The target is an RGS domain-containing protein from Aphidomorpha, possibly a single domain of it: MSSCVPCGDPCSSVSKDDLDRWTNSLKHVLANQTATKMFEVYLQACKLDSAEILELWKMCDGLLRYVHHKKIENETSRIKNDYIAIVECAGEVEGLTEHQLRRLEETKTSGPKKILARVEKLRQTAYELMQHDYGLFRKKLLKDHKIAKK

The starting binder is a nanobody, numbered sequentially along its chain: QVQLVESGGGLVQAGDSLRVSCAGSGFTNNINYAGWFRQAPGKEREFVASIRMSGFTFYADSVRGRFTISRDNAESMMYLQMNSLKPEDTAVYYCAASGNPYVVLFRSDAYDYWGQGTQVTVSS

In silico complex, binder last:
């Protein structure tokens, strides 16, 4: 990884508590905007497949949180438009099977409950697909912390 | 604070091309995506195109194949190249940006920062 250097804030000011939390799991990284941005920069700098998978995860998570927050679970047209964009993004990432892509496409004509269930499953699949690259990021964070402690 | 300023609008003929630009002062690594919306007289503001920090782009069906969004991160610029313009493309074009990493693309209420708009008029 010849050019995998985090740049900009907050790489230079990661606290010990944040480091412990973000090296504990990918879930803790994705629950924090700063950590998610650091992970994204790392993935892009290293040209790892998870960069695109993270975008897919964000789109899925964004729709699910928005629908829940606005209480629009039954608003078919609103949900369907965002779902179409998610399916387009899913077709461009590595790691999804043809069967998974076909099911995403077939669900475009479904009601909002089935669409949202499909998005939840896709979010979980994207999360699982990023685990290997998260492992690389975790090692980088731990290595950088050891250097700083010396 | 993020400040967005559009430029490059104007009056053109149907079939012409035009490039509008968005200069972003205060763009930071807190901006996750940016895009263009447009509003014709008497109509609601509608999505045109977006670009994420990864480079992935998305287009409204009405402009797909004719418009191209791009960005220059070093200069904090975003562009919309509009080819094969039609009278229906006449509108005020707004650039917009969001720092929310989990925002859906089509909704104007999901964007935190907006420019003042630039007028594009396409005569037949």
């Amino acid at each position: 990884m010849s050019s995998c250097v985090p740049c900009g804030d907050p790489c230079s000011s990661v606290s010990k508590d944040d480091l412990d939390r973000w090296t504990n799991s990918l879930k803790h990284v994705l629950a924090n905007q700063t950590a998610t941005k650091m992970f994204e920069v790392y993935l892009q700098a290293c040209k790892l497949d998870s960069a695109e998978i993270l975008e897919l995860w964000k789109m899925c998570d964004g729709l699910l949180r928005y629908v829940h927050h606005k209480k629009i679970e039954n608003e078919t047209s609103r949900i369907k438009n965002d779902y179409i964009a998610i399916v387009e993004c899913a077709g461009e990432v590595e790691g999804l099977t043809e069967h998974q892509l076909r099911r995403l496409e077939e669900t475009k004509t479904s009601g909002p409950k089935k669409i949202l269930a499909r998005v939840e499953k896709l979010r979980q699949t994207a999360y699982e697909l990023m685990q290997h690259d998260y492992g690389l990021f975790r090692k980088k964070l731990l290595k950088d912390h050891k250097i700083a402690k010396k | 604070q993020v400040q967005l300023v559009e430029s490059g609008g104007g009056l053109v003929q149907a079939g012409d091309s035009l490039r509008v630009s968005c200069a972003g002062s205060g763009f930071t690594n807190n901006i996750n995506y940016a895009g263009w919306f447009r509003q014709a007289p008497g109509k609601e503001r509608e999505f045109v195109a977006s670009i994420r920090m990864s480079g992935f782009t998305f287009y409204a069906d009405s402009v797909r194949g004719r418009f191209t969004i791009s960005r220059d991160n070093a200069e904090s610029m975003m562009y919309l190249q509009m080819n094969s313009l039609k009278p229906e493309d006449t509108a005020v074009y707004y650039c917009a940006a969001s720092g929310n990493p989990y925002v859906v693309l089509f909704r104007s209420d999901a964007y935190d920062y907006w420019g003042q708009g630039t007028q594009v008029t396409v005569s037949s």

The structures and binding effects described here, however plausible, come from computation and not from measurement.

Problem: What happens if the binder takes N to K at position 29, Y to Q at 102 and V to Y at 104?

Solution: The trial is predicted to be damaging. In the parent, the backbone of N29 in CDR1 hydrogen-bonds to the target's K37. In CDR3, Y102 lies against the target's W57, K58, D61 and R65, and V104 against L63 and D82. The variant cannot be placed reliably, so no single change can be blamed. The parent stays.

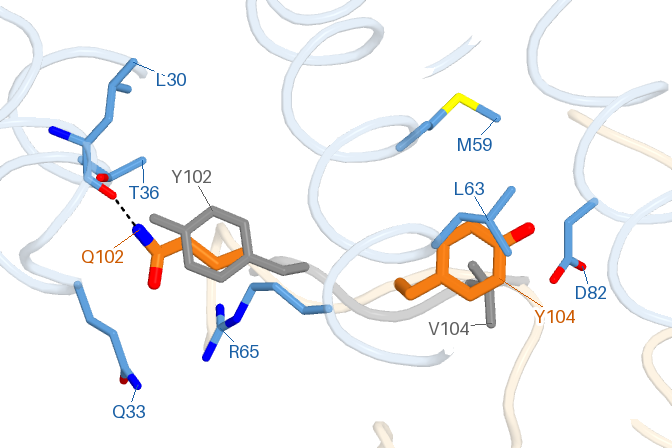
Y to Q at 102 and V to Y at 104 near the target's L30, L63, R65 and D82, with old side chains gray, new ones orange and target residues blue. Only one of the repeated predictions is pictured each time, with dashes for its possible hydrogen bonds; the text counts only contacts that most of the models share.

Problem: How does the parent respond to N to S at position 30, S to V at 54 and R to Y at 107?

Solution: These changes are predicted to be advantageous. S30 grazes the target's K37, and V54 in CDR2 keeps serine's contact with E55. Y107 gives up a salt bridge to the target's D82 but still rests on R78, which now pairs with the binder's D109. Removing a positive charge beside R78 may help, though no change is isolated. All three carry forward.

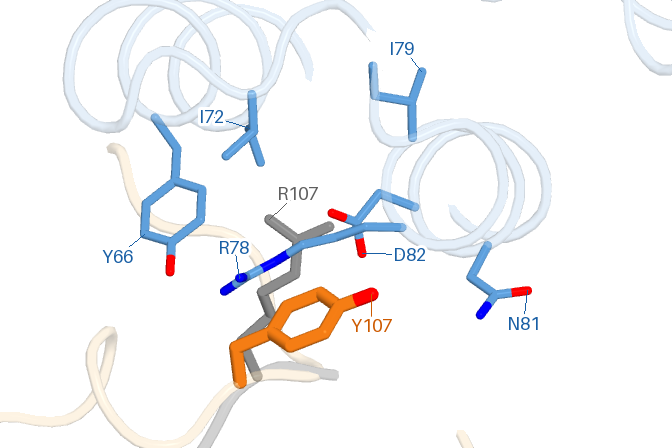
R to Y at 107 near the target's Y66, R78 and D82.

Problem: What about F to L at position 56, Y to F at 102 and F to I at 106?

Solution: The set is predicted to be severely damaging. The parent's F56 covers the target's E55, C89 and E92, Y102 meets Q33 and W57, and F106 covers N81, D82 and A85. Losing two rings and a hydroxyl leaves no dependable binding pose, and the parent is kept.

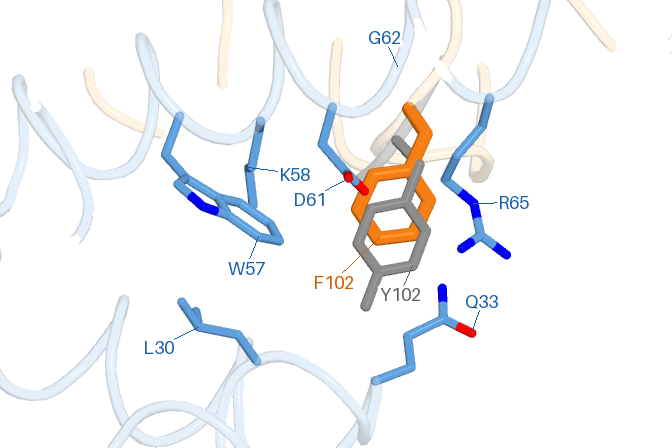
Y to F at 102 near the target's Q33 and W57.

Problem: What follows from I to T at position 31, M to A at 53 and V to S at 104?

Solution: Together they are predicted to be advantageous. T31 loses a backbone hydrogen bond to the target's K37, and position 53 remains peripheral. Where valine leaned on the target's L63 and D82, S104 hydrogen-bonds to D82. A hydroxyl suits a carboxylate neighbour, although the credit cannot be divided. This becomes the parent.

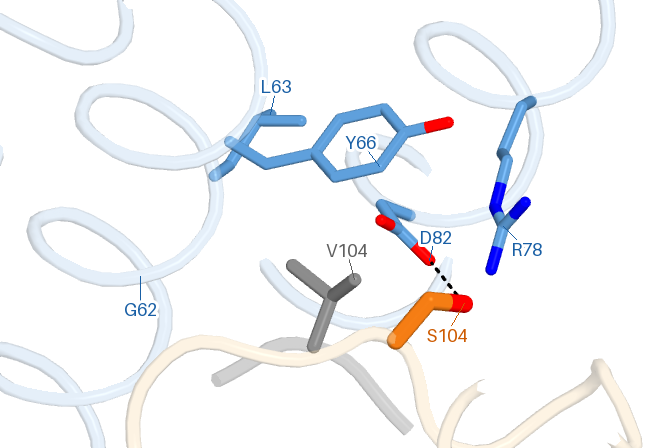
V to S at 104 near the target's L63 and D82.

Problem: How do R to K at position 52, V to I at 54 and Y to R at 102 fare?

Solution: The combination is predicted to be very damaging. K52 preserves the salt bridge to the target's E55, and I54 trades A51 for Q44. R102 loses tyrosine's hold on the target's G62 and R65, perhaps through charge repulsion, while the binder's F58 leaves C89. None of the changes is kept.

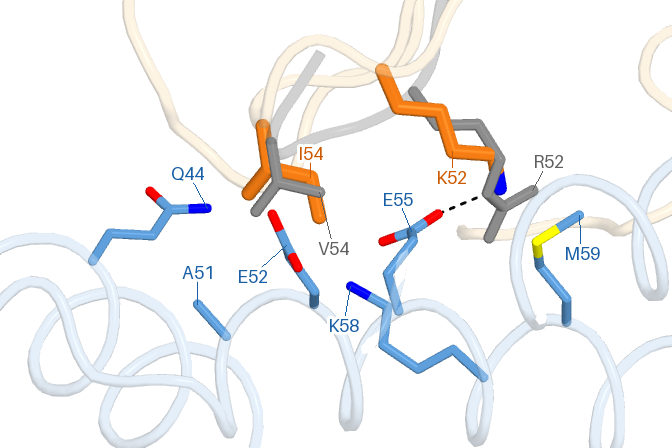
V to I at 54 and R to K at 52 near the target's Q44, A51, E55 and M59.

Problem: What comes of R to E at position 52, F to S at 58 and D to T at 109?

Solution: This trial is predicted to be heavily damaging, and no trustworthy pose emerges. The changes remove the partners for salt bridges with the target's E55 and R78, along with the ring covering A85 and C89. E52 may also repel the target's E55. The parent stands.

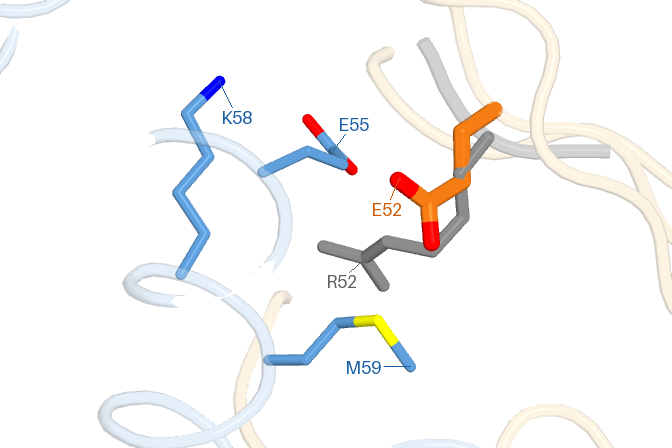
R to E at 52, laid onto the parent's pose, near the target's E55, K58 and M59.

Problem: What does V to T at position 54 do alone?

Solution: It is predicted to be severely damaging. Valine nestles against the target's A51, E52 and E55, whereas threonine only skims them, and the binder's F58 loses C89. The two side chains have similar shapes, which suggests that the site prefers a methyl to a hydroxyl. Valine stays.

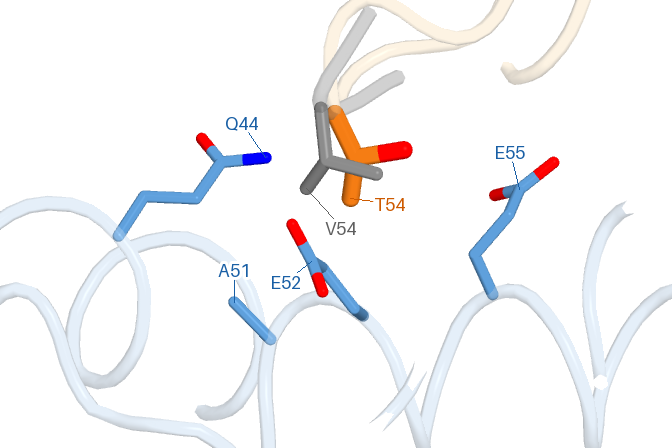
V to T at 54 near the target's A51, E52 and E55.

Problem: And F to D at position 56?

Solution: This change is predicted to be strongly damaging. The parent's ring lies among the target's E52, E55, C89 and E92. Aspartate offers less surface and brings negative charge to an acidic patch, which probably explains why no reliable pose is found. F56 is retained.

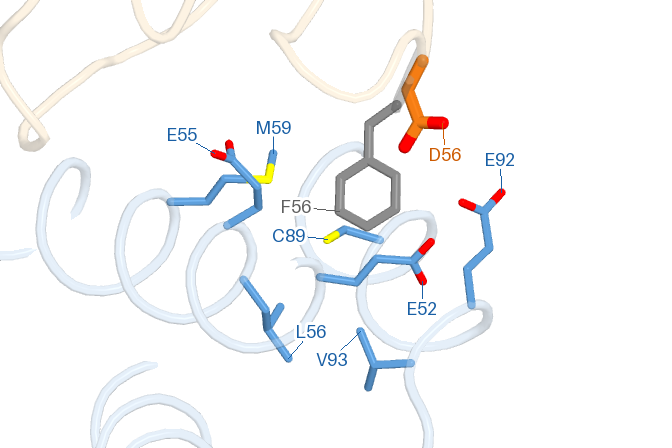
F to D at 56 near the target's E52, E55, C89 and E92.

Problem: What is the effect of V to G at position 103?

Solution: Glycine is predicted to be advantageous. Valine has no lasting contact, but G103 forms a backbone-to-backbone hydrogen bond with the target's G62. The binder's G99, Y102 and S104 also gain contacts with Q33, H69 and Y66 respectively. Dropping the side chain seemingly lets CDR3 settle closer to the helix. The change joins the parent.

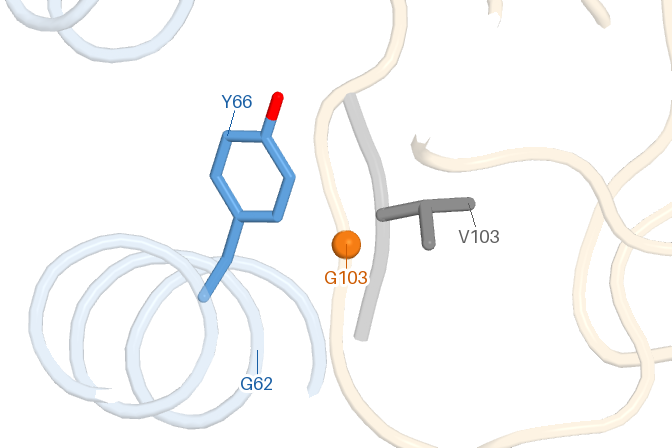
V to G at 103 near the target's G62 and Y66.

Problem: How does P to I at position 101 compare?

Solution: It is predicted to be tolerated, with no clear gain. Isoleucine only brushes the target's R65, where proline rests against it, and a few contacts fade, including the binder's G99 bond to Q33. These appear dispensable. The parent keeps proline.

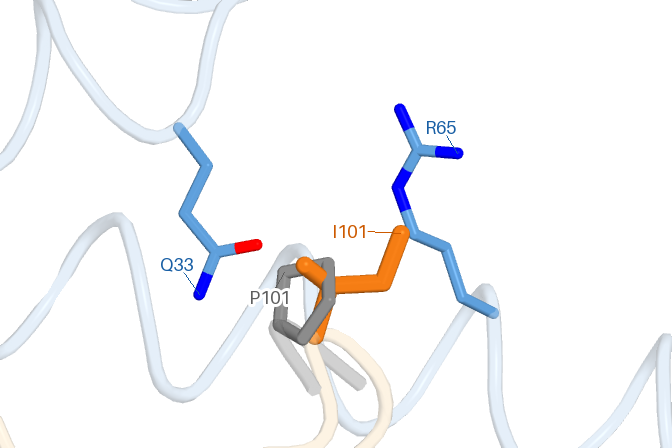
P to I at 101 near the target's Q33 and R65.

Problem: What happens with R to L at position 52?

Solution: Leucine is predicted to be tolerated, leaving the outcome about level. The salt bridge to the target's E55 disappears, but contact with E55 and M59 persists. Arginine's hydrocarbon stem may therefore matter more than its charge. The parent is unchanged.

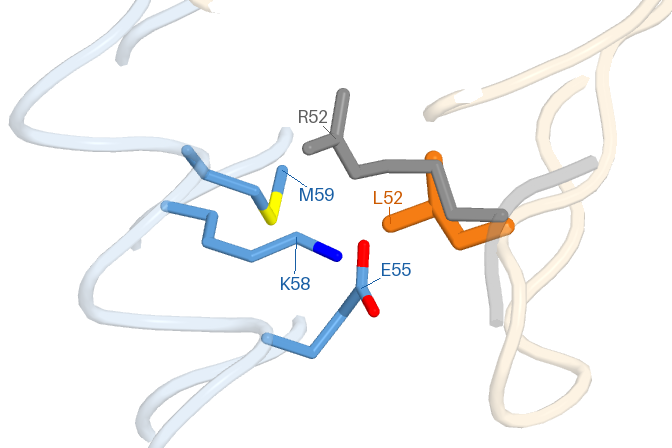
R to L at 52 near the target's E55 and M59.

Problem: Where does V to N at position 54 lead?

Solution: The change is predicted to be damaging. Of valine's target partners Q44, A51, E52 and E55, asparagine holds only E55, and the binder's F56 and F58 lose E55 and C89 respectively. As with threonine, a polar group seems to seat CDR2 less well. Valine remains.

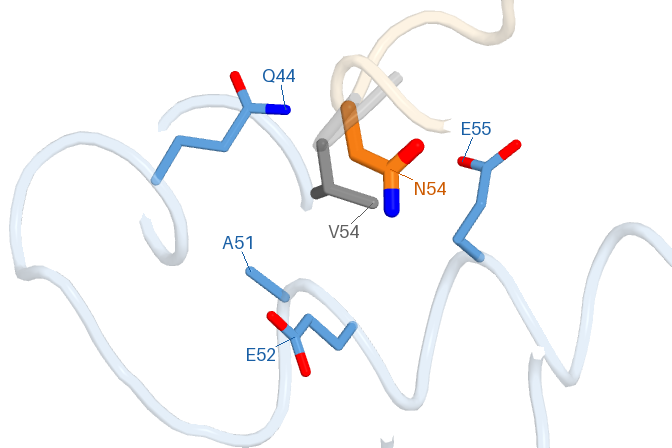
V to N at 54 near the target's Q44, A51, E52 and E55.

Problem: What does F to L at position 106 bring?

Solution: It is predicted to be damaging. Leucine reaches the target's N81 but not D82 or A85, and the binder's F58 shifts from M59 and C89 toward I84 and E88. The broader ring probably steadies this part of the interface, and it is kept.

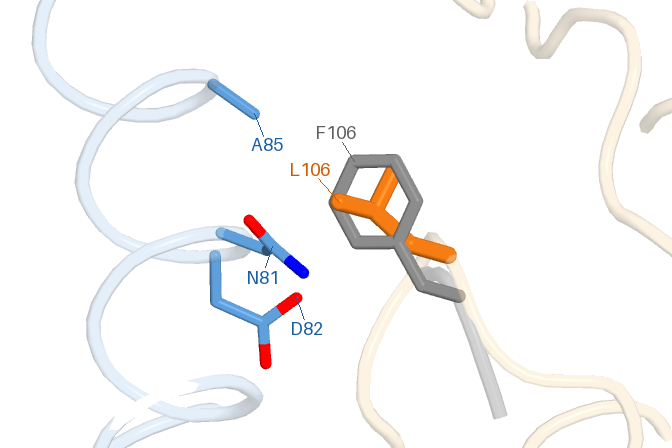
F to L at 106 near the target's N81, D82 and A85.

Problem: How does N to E at position 29 turn out?

Solution: Glutamate is predicted to be neutral. Asparagine only grazes the target's K37, and E29 makes no stable contact despite its complementary charge. This position appears to contribute little, and the parent stays.

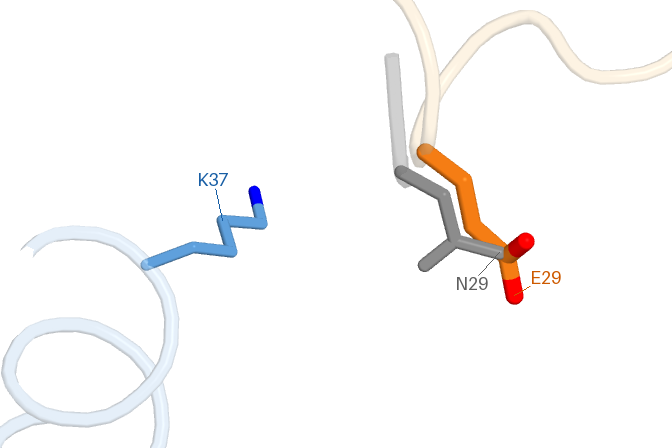
N to E at 29 near the target's K37.

Problem: What results from V to G at position 54, G to Y at 103 and Y to N at 107?

Solution: The group is predicted to be damaging. G54 gives up most of valine's contacts, and Y103 loses the backbone bond to the target's G62. N107 gains hydrogen bonds to the target's R78, which apparently do not offset the losses. The parent is retained.

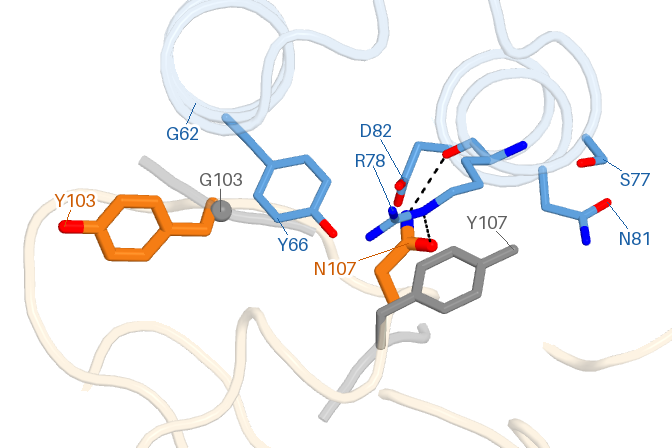
Y to N at 107 and G to Y at 103 near the target's G62, Y66, R78 and N81.

Problem: What about P to G at position 101, S to P at 104 and F to L at 106?

Solution: These are predicted to be severely damaging. G101 leaves the target's R65, P104 loses serine's hydrogen bond to D82, and L106 no longer covers A85. Leucine is already unfavorable alone, and moving a proline may also distort the loop. The changes are dropped.

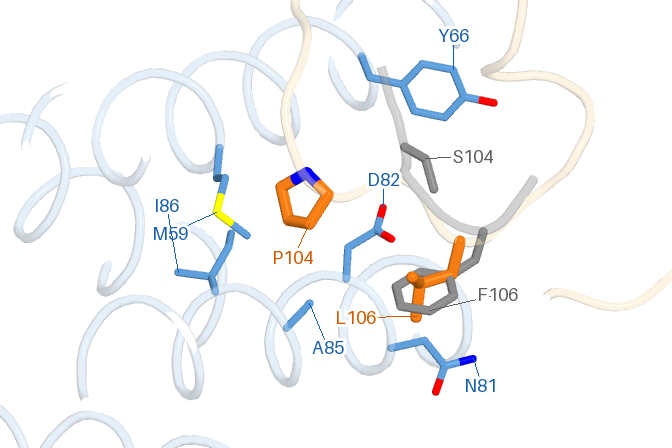
F to L at 106 and S to P at 104 near the target's Y66, N81, D82 and A85.

The best design, predicted to be far better than the start and modelled with a confident interface, carries S30, T31, A53, V54, G103, S104 and Y107: QVQLVESGGGLVQAGDSLRVSCAGSGFTNSTNYAGWFRQAPGKEREFVASIRAVGFTFYADSVRGRFTISRDNAESMMYLQMNSLKPEDTAVYYCAASGNPYGSLFYSDAYDYWGQGTQVTVSS

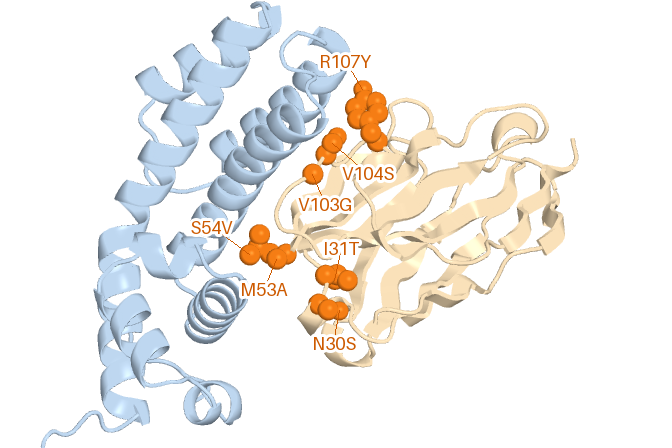
The final complex, with the target pale blue, the binder pale orange and side chains that differ from the start as orange spheres.

In CDR2, the predictions favor nonpolar side chains, even beside the target's glutamates: valine at 54 against A51, E52 and E55, phenylalanine at 56 by C89, and arginine or leucine at 52 against M59. The binder's F58 also appears important, since every trial that loses its contact with C89 fares worse.

In CDR3, they favor glycine at 103 against the target's G62 and phenylalanine at 106 over N81, D82 and A85. With support only from combined changes, they also favor Y102 along the target's R65 and Y66, S104 bonding to D82, Y107 on R78, and D109 pairing with K70 and R78. Positions 29 and 101 allow some variation. The predictions argue against polar residues at 54, negative charge at 56, a side chain that crowds 103, and replacing the ring at 106 with leucine.